The starting design is a helical minibinder of 94 residues that lies against its target, an Fe2OG dioxygenase domain-containing protein, mainly through helices 2 and 5.

Target: METPVPGLLLYPDFISEAMEAELIQEIDHQTWVVDYDRRLQYYGYRNELEKPYSLIPFPVPMPLLIHQLSENLVEQHIVSIPPDQVIINEYAPGEGLRPHKDRNYFENQICGVNLGSGCIMRFIKIAGGDVVDVEVPRRSVYVMQDDARYKWNHSIPPRKKDMVEGQVKHRGRRLSITYRKVILKKVKPLNPEGKVAKMLQEHFPNHVNTK

Starting binder: SDWRREAARLARRFKRMSGQQVLIELFIILYRSDPDDDEDLAEFLRFAIQALRRSNPDREREIEEIARLASRGDYDGALRALLRLIRDVLEKPS

Folding the sequences together gives this model.
């Protein structure tokens, strides 16, 4: 479904209540790390936190239900390319996300899944500064592509409550699944003549960039 | 090679990490640092074996194979065995 932000598509109620519960249980059985002052999980690739910013292979496969959801998203034509990175983010009430674009080492479509709680996402047009707030409800899927991916910054205002259509909605614990397709040639390259790089390529041929 | 700095960061966090997390961090160190010469490899392998013995007690046979190869000066063989262990643990379906 189209939104007021060009290239932002929203699919309310895509995730059933039963599937949401199973997804949260699967996620909560996995190991958490703390980056960006919040709990995260990485699958496929990890974002570097220090300059120069890049992707490093993180050859932990998606958990079963998260993988099956990605297959369903492709089958239903919500995304056009099977994703190969997943990041799970945990947000408590009051936690937000500063305005940004996703980095240029990902393909066009960025797909997000909202579990446990919804929130307002704030989109800020880079040229001219127009601001559009879009609710992403609990159990919804959204896709940022084209203008929404490249010409708008997106953010989550750091609030405990949102005003949606004249109603106050209290934020709860929110788990965000973000599916991305990595541009392999933009992954941190290894020297193809290096001994360790060659052995890494032999053991992890689908993850490493040797140029 | 900058692997010693990365290994020191890992060692300070070690008690709070699962066995899988230690394997992931060893992979990242290898990816970033490429310890190529035999002295660096030997020292890295001593660090990795010590870290794995503590963090992955259920993997004793695999870890001791790595250690046996390294003790004979077969650092390439030890590194390949380490990479096989990392792959086997990280790429198995959960």
């Amino acid at each position: 479904m189209e939104t007021p932000v060009p290239g932002l598509l929203l699919y309310p109620d895509f995730i059933s209540e039963a599937m949401e519960a199973e997804l949260i249980q699967e996620i909560d059985h996995q190991t958490w790390v703390v980056d960006y002052d919040r709990r995260l999980q990485y699958y496929g690739y990890r974002n570097e936190l220090e300059k120069p910013y890049s992707l490093i292979p993180f050859p932990v496969p998606m958990p079963l239900l998260i993988h099956q959801l990605s297959e369903n998203l492709v089958e239903q034509h919500i995304v056009s390319i099977p994703p190969d990175q997943v990041i799970i983010n945990e947000y408590a009430p009051g936690e937000g996300l500063r305005p940004h674009k996703d980095r240029n080492y990902f393909e066009n479509q960025i797909c997000g899944v909202n579990l446990g709680s919804g929130c307002i996402m704030r989109f800020i047009k880079i040229a001219g500064g127009d601001v559009v707030d879009v609710e992403v409800p609990r159990r919804s899927v959204y896709v940022m592509q084209d203008d929404a991916r490249y010409k708008w910054n997106h953010s989550i205002p750091p609030r405990k409550k949102d005003m949606v259509e004249g109603q106050v909605k209290h934020r709860g614990r929110r788990l965000s699944i973000t599916y991305r397709k990595v541009i392999l040639k933009k992954v941190k390259p290894l020297n193809p003549e290096g001994k360790v790089a060659k052995m890494l390529q032999e053991h992890f041929p689908n993850h490493v960039n040797t140029k | 090679s900058d692997w010693r700095r990365e290994a020191a960061r890992l060692a300070r966090r070690f008690k709070r990490m699962s066995g899988q997390q230690v394997l992931i961090e060893l992979f990242i160190i290898l990816y970033r640092s490429d310890p190529d010469d035999d002295e660096d490899l030997a020292e890295f392998l001593r660090f990795a074996i010590q870290a794995l013995r503590r963090s992955n007690p259920d993997r004793e046979r695999e870890i001791e194979e790595i250690a046996r190869l390294a003790s004979r000066g077969d650092y390439d063989g030890a590194l390949r065995a380490l990479l096989r262990l990392i792959r086997d643990v990280l790429e198995k379906p959960s």

On the binder's helix 2, Ile24, Phe27, Ile28 and Tyr31 cover a largely hydrophobic stretch of the target from Ile56 to Val60, while Glu25 and Arg32 pair with the target's Arg46 and Glu48. Helix 5 rests on the target segment from Lys195 to Phe204. All structures and binding changes here are computational predictions, not observations. Each round makes substitutions in the template, the best design so far, and is compared with it.

## Round 1: Gln21 and Glu25

Gln21 to Val and Glu25 to Arg replace binder residues that touch the target's Thr31 and form a salt bridge with its Arg46, respectively. The variant ranks far lower. Val21 hardly reaches Thr31, and Arg25 puts a positive charge beside Arg46, so repulsion in place of attraction probably contributes.

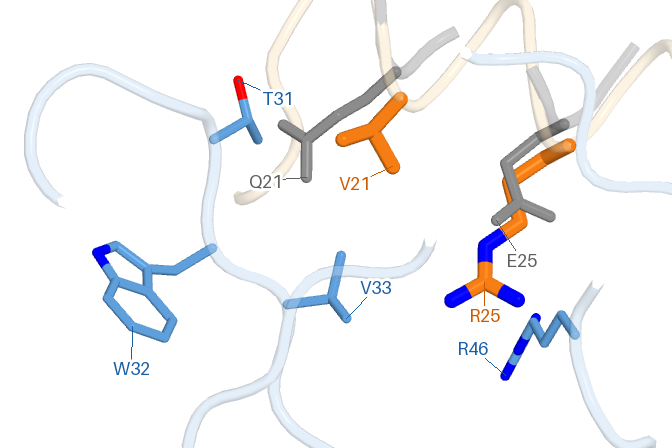
Gln21 to Val and Glu25 to Arg near the target's Thr31 and Arg46, with old side chains gray, new ones orange and target residues blue. Each close-up shows one of several predicted models, with close polar atoms joined by dashes; only those that persist from model to model count as bonds in the text.

## Round 2: Tyr31 and Leu79

The substitutions are Tyr31 to Asp and Leu79 to Gln. Tyr31 nestles among the target's Ile56, Pro57, Lys188, Leu190, Leu200 and Val208 and hydrogen-bonds to the Lys188 backbone; Leu79 rests on the target's Val196 and Met199. Predicted binding is much weaker. No reliable pose emerges, plausibly because burying polar groups against these hydrophobic surfaces is costly.

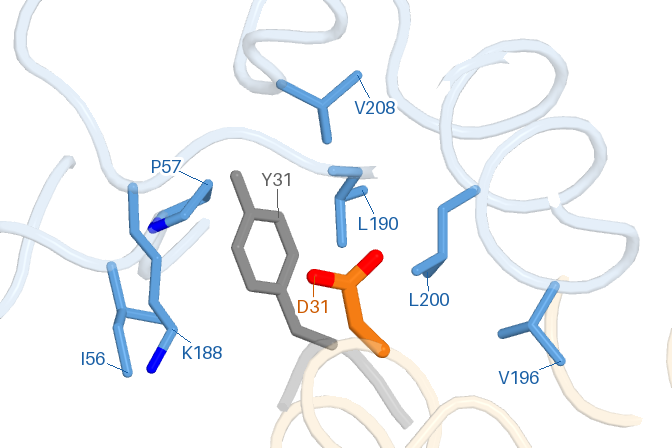
Tyr31 to Asp, overlaid on the template's pose, among the target's Ile56, Pro57 and Leu190.

## Round 3: Tyr31 and Leu83

Tyr31 to Phe removes the hydroxyl from the same site, and Leu83 to Glu replaces a side chain lying against the target's Met199, Leu200 and His203. The pair is predicted to impair binding severely. The binder cannot be placed with confidence, and either the missing hydroxyl or a buried carboxylate could be responsible.

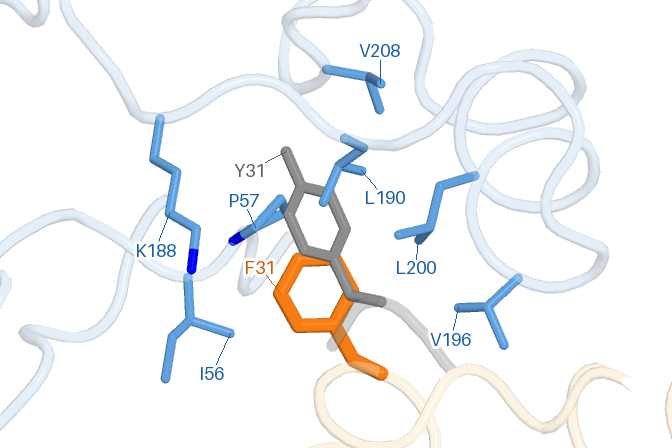
Tyr31 to Phe beside the target's Ile56, Lys188 and Leu190.

## Round 4: Leu30 and Asp36

Leu30 to Ile alters a contact with the target's Val196, while Asp36 to Ala changes a loop residue with no stable partner. This design ranks lower. Ile30 meets the target's Leu200 instead, Ala36 remains unengaged, and the binder's Pro35 also leaves Val196. Reduced cover of that valine may be the cost.

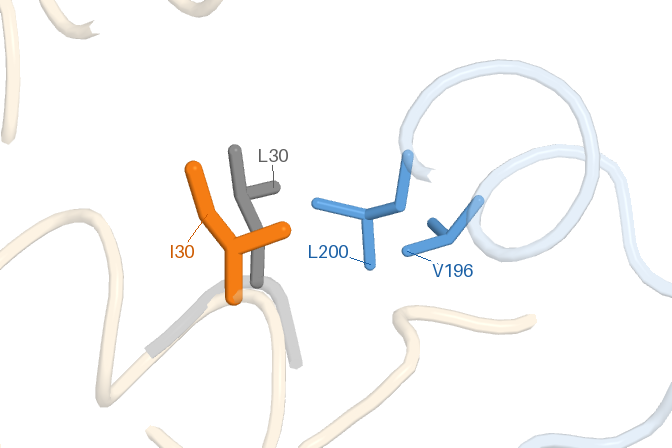
Leu30 to Ile near the target's Val196 and Leu200.

## Round 5: Ile24 and Phe27

Here Ile24 to Gln accompanies Phe27 to Tyr. The isoleucine contacts the target's Phe58 and Val60, and the phenylalanine its Pro57, Pro59, Leu200 and Phe204. The variant ranks higher and becomes the template.

Tyr27 keeps the ring's contacts, adds Phe58 and hydrogen-bonds to the Pro57 backbone, while Gln24 retains only Phe58. The binder's Arg9, Arg13 and Arg16 also gain salt bridges with the target's Glu50, Asp35 and Asp37. A hydroxyl that satisfies a backbone group without sacrificing packing is an attractive explanation, though neither substitution is tested alone.

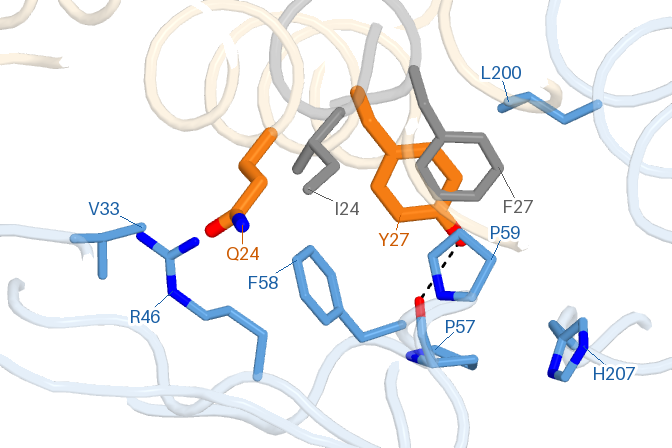
Phe27 to Tyr and Ile24 to Gln near the target's Pro57, Phe58 and Pro59.

## Round 6: Asp36 and Arg80

Next come Asp36 to Glu and Arg80 to Ile. In this template, Asp36 touches the target's Gly194 and hydrogen-bonds to its Lys195 backbone; Arg80 lies along the target's Met199 and His203 and pairs with Glu202. The design is predicted to bind far more weakly. Ile80 preserves the packing but cannot form the salt bridge, and Glu36 has no lasting contact, suggesting that these polar links matter.

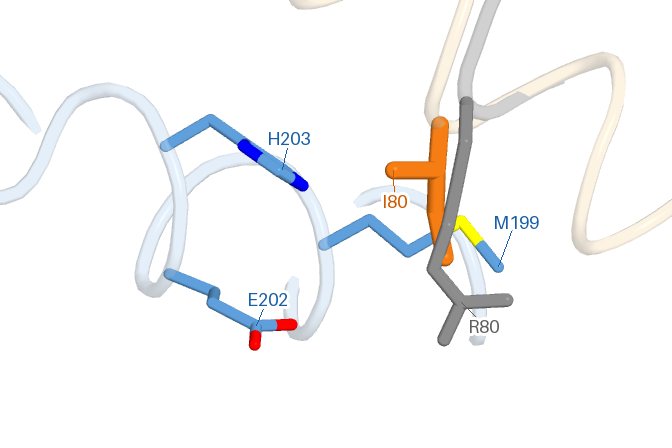
Arg80 to Ile beside the target's Met199, Glu202 and His203.

## Round 7: Gln21 and Tyr31

Gln21 to Lys is paired with Tyr31 to Leu. Gln21 now contacts the target's Val33 and Val34 backbone, and Tyr31 hydrogen-bonds to the backbone at both Lys188 and Asn209 of the target. The ranking drops sharply. Leu31 keeps some hydrophobic contacts but neither hydrogen bond, while Lys21 loses its backbone bond and approaches the target's positive Arg46. Both changes probably hurt.

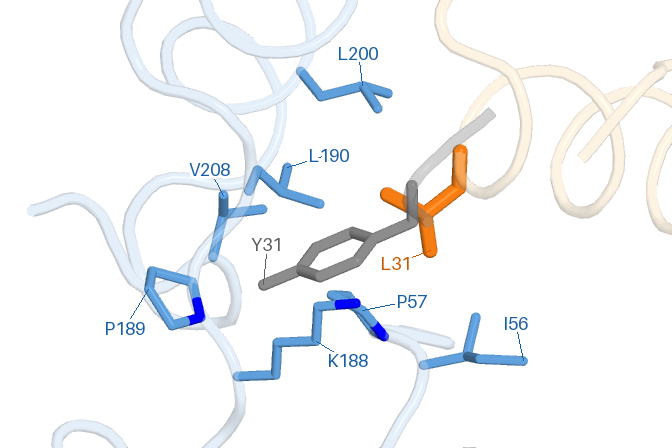
Tyr31 to Leu among the target's Ile56, Pro57, Leu190 and Leu200.

## Round 8: Tyr27 and Tyr31

Tyr27 to Arg and Tyr31 to Trp replace the rings that flank the target's Pro57 and bond to its backbone groups. Predicted binding suffers greatly. With no dependable pose, one can only suspect that arginine's charge and tryptophan's bulk suit this close-fitting, hydrophobic surface poorly.

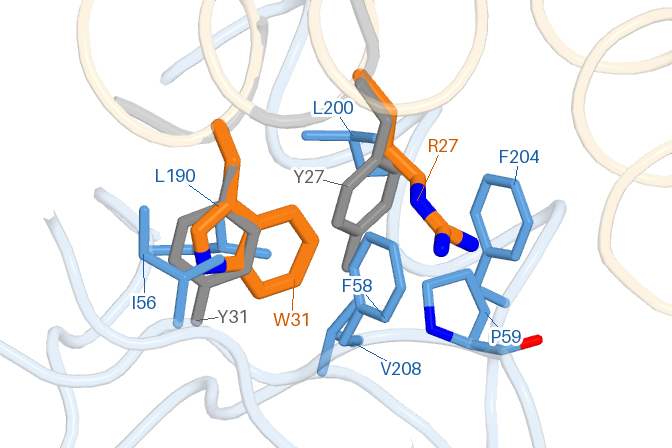
Tyr31 to Trp and Tyr27 to Arg, overlaid on the template's pose, near the target's Ile56, Pro59 and Leu200.

## Round 9: Tyr27 and Tyr31

The same rings, both touching the target's Pro57 and Leu200, give way to smaller residues through Tyr27 to Val and Tyr31 to Asn. The result ranks far below the template. Its placement is uncertain, but these short side chains presumably cannot fill the space or reach the target's backbone.

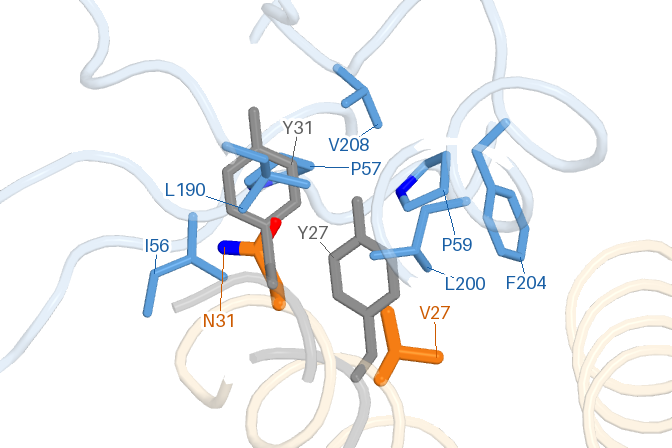
Tyr31 to Asn and Tyr27 to Val near the target's Pro57, Leu190 and Phe204.

## Round 10: Tyr31 and Glu91

Tyr31 to Phe, at the site by the target's Lys188, now comes with Glu91 to Asp, which shortens a residue resting on the target's Pro59 and Phe204. A large loss of binding is predicted. Phe31 retains much of the packing but loses Lys188, Val208 and the backbone hydrogen bonds; Asp91 shifts to the target's Pro61. Together with round 3, this implicates the hydroxyl without isolating it.

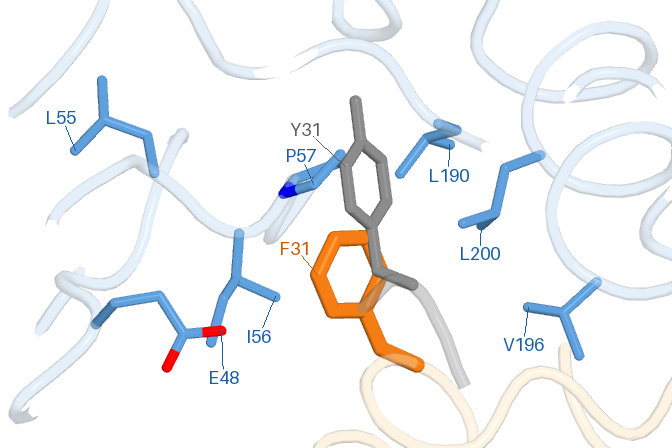
Tyr31 to Phe among the target's Ile56, Pro57, Leu190 and Leu200.

## Round 11: Pro35 and Leu79

Pro35 to Ile and Leu79 to Met change two residues touching the target's Val196, with Leu79 also on Met199. The pair is predicted to improve binding, and this design becomes the template. Ile35 only grazes Val196, Met79 keeps just Met199, and the binder's Arg80 gains a hydrogen bond to the target's His203 through the backbone. Flexible methionine may let helix 5 settle differently, but the contacts do not clearly explain the gain.

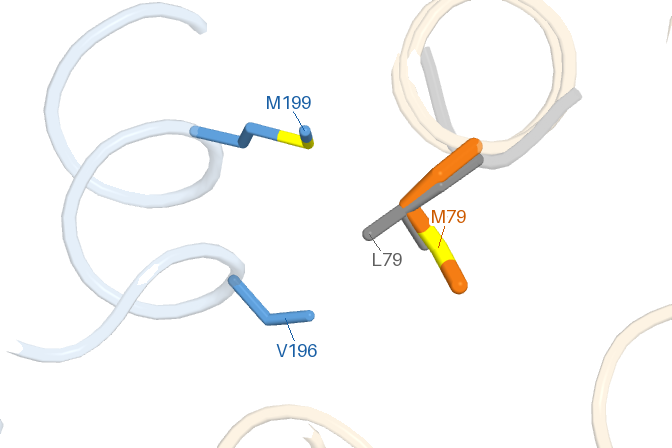
Leu79 to Met near the target's Val196 and Met199.

## Round 12: Arg13 and Asp34

Arg13 to Trp replaces the partner of the target's Asp35, and Asp34 to Glu lengthens a residue just brushing its Asn191. The ranking is essentially unchanged, so the template stays. Trp13 finds no stable contact, while Glu34 hydrogen-bonds to Asn191. Either the salt bridge matters little or the changes offset each other.

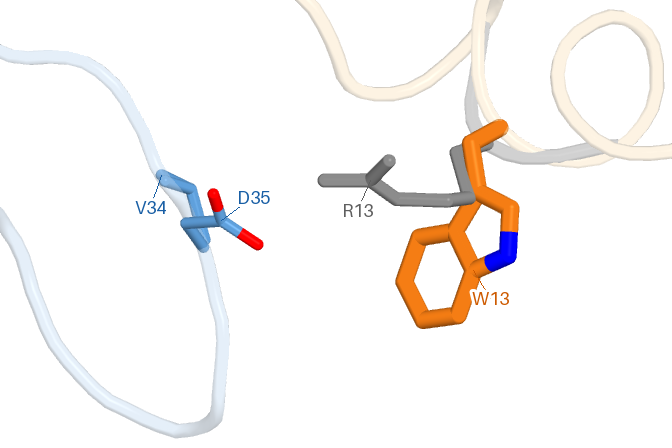
Arg13 to Trp near the target's Val34 and Asp35.

## Round 13: Gln20 and Ser94

Gln20 to Arg and Ser94 to Gln replace hydrogen-bond partners of the target's Thr31 and Gln30, respectively. Predicted binding holds about level, and neither is kept. Arg20 skims the target's Thr31 and Val60, while Gln94 takes over hydrogen bonding to Thr31. This polar edge seems to accept alternative arrangements.

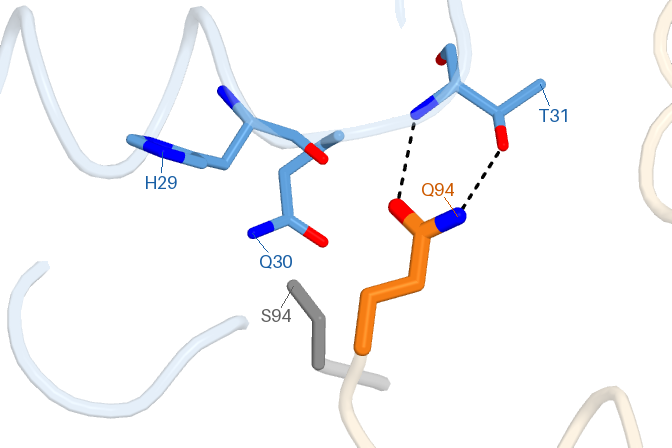
Ser94 to Gln beside the target's His29, Gln30 and Thr31.

## Round 14: Gln24 and Tyr31

Gln24 to Asn shortens a residue on the target's Phe58, and Tyr31 to Leu removes the ring reaching its Lys188 and Asn209. This variant ranks much lower. Asn24 still touches Phe58, whereas Leu31 loses the backbone hydrogen bonds and the target's Leu190 and Val208, making it the likelier cause.

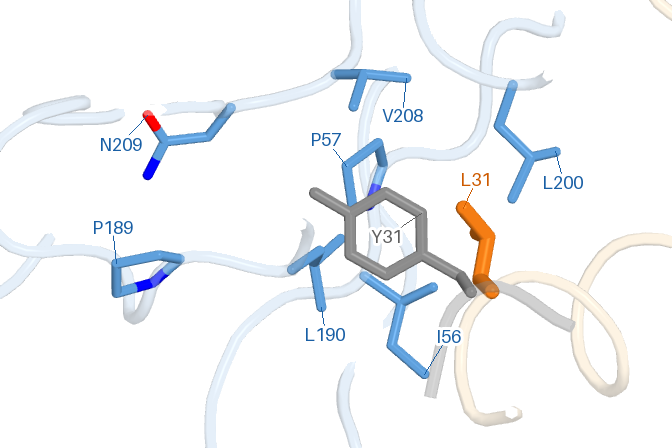
Tyr31 to Leu near the target's Ile56, Pro57, Leu200 and Asn209.

## Round 15: Glu6 and Gln20

Glu6 to Lys reverses a charge with no regular target contact, and Gln20 to Arg again replaces a hydrogen-bond partner of the target's Thr31. The design ranks about even with the template, which is retained. Lys6 stays clear of the target and Arg20 leans on Thr31 without the bond, so that bond appears dispensable.

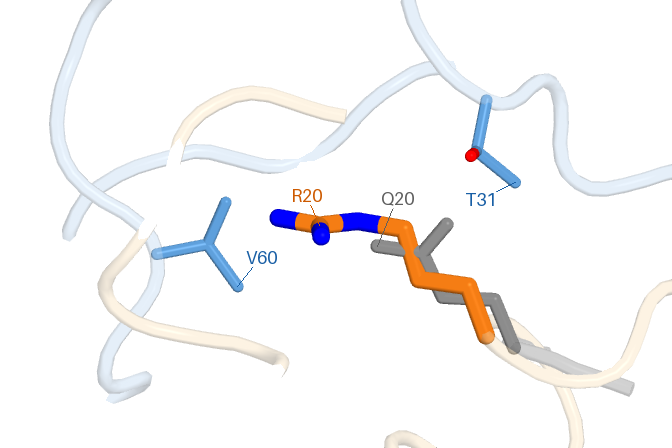
Gln20 to Arg near the target's Thr31 and Val60.

## Round 16: Gln24 and Tyr27

Gln24 to Tyr and Tyr27 to Trp enlarge residues on the target's Phe58, the latter also bonded to the Pro57 backbone. Binding is predicted to weaken. Trp27 preserves the tyrosine's contacts and Tyr24 adds the target's Val33, but the binder's Gln21 and Arg80 lose hydrogen bonds. The extra bulk may shift the helices slightly.

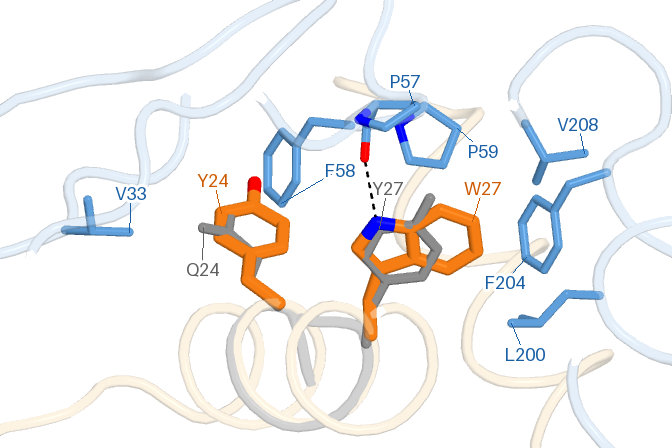
Tyr27 to Trp and Gln24 to Tyr near the target's Val33, Pro57 and Phe58.

## Round 17: Gln20 and Glu91

Gln20 to Asn shortens the contact to the target's Thr31, and Glu91 to Phe replaces a residue that lies on its Pro59 and Phe204 and hydrogen-bonds to His207. The variant ranks lower. Asn20 keeps its interactions. Phe91 adds the target's Phe58 and Val60 but forfeits the His207 bond, and the binder's Tyr27 and Ile28 lose packing on Pro59 and Phe58. The new ring may be competing with helix 2.

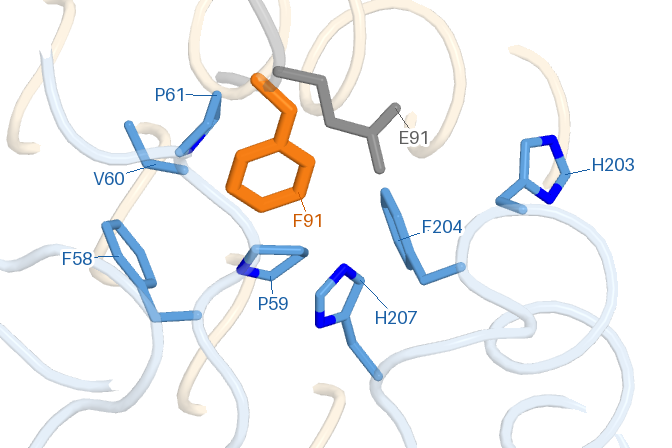
Glu91 to Phe near the target's Phe58, Pro59, Phe204 and His207.

## The final design

The best design is the one from round 11, carrying Ile24 to Gln, Phe27 to Tyr, Pro35 to Ile and Leu79 to Met. It ranks far above the start, with a confidently predicted interface.

Final binder: SDWRREAARLARRFKRMSGQQVLQELYIILYRSDIDDDEDLAEFLRFAIQALRRSNPDREREIEEIARLASRGDYDGAMRALLRLIRDVLEKPS

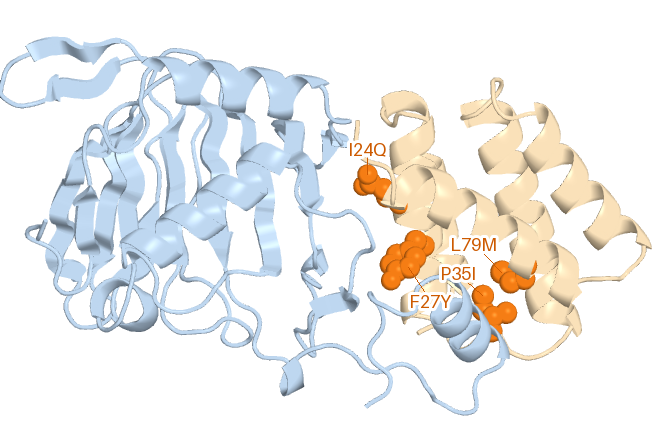
The final complex, with the target pale blue, the binder pale orange and side chains that differ from the start as orange spheres.

The predictions favor tyrosines at binder positions 27 and 31, whose rings pack around the target's Pro57 while their hydroxyls can reach its backbone. Every variant lacking Tyr31 ranks far lower, although each carries a second substitution. Around them, the favored design keeps hydrophobic side chains at binder positions 28, 30, 79 and 83, and a modestly sized glutamine at 24. Its polar partners are Glu25 for the target's Arg46, Asp36 for the Lys195 backbone, Arg80 for Glu202 and Glu91 for His207, while binder positions 6, 13, 20, 34 and 94 appear tolerant. The predictions argue against positive charge near the target's Arg46, polar replacements at binder positions 79 and 83, and extra aromatic bulk around the target's Phe58.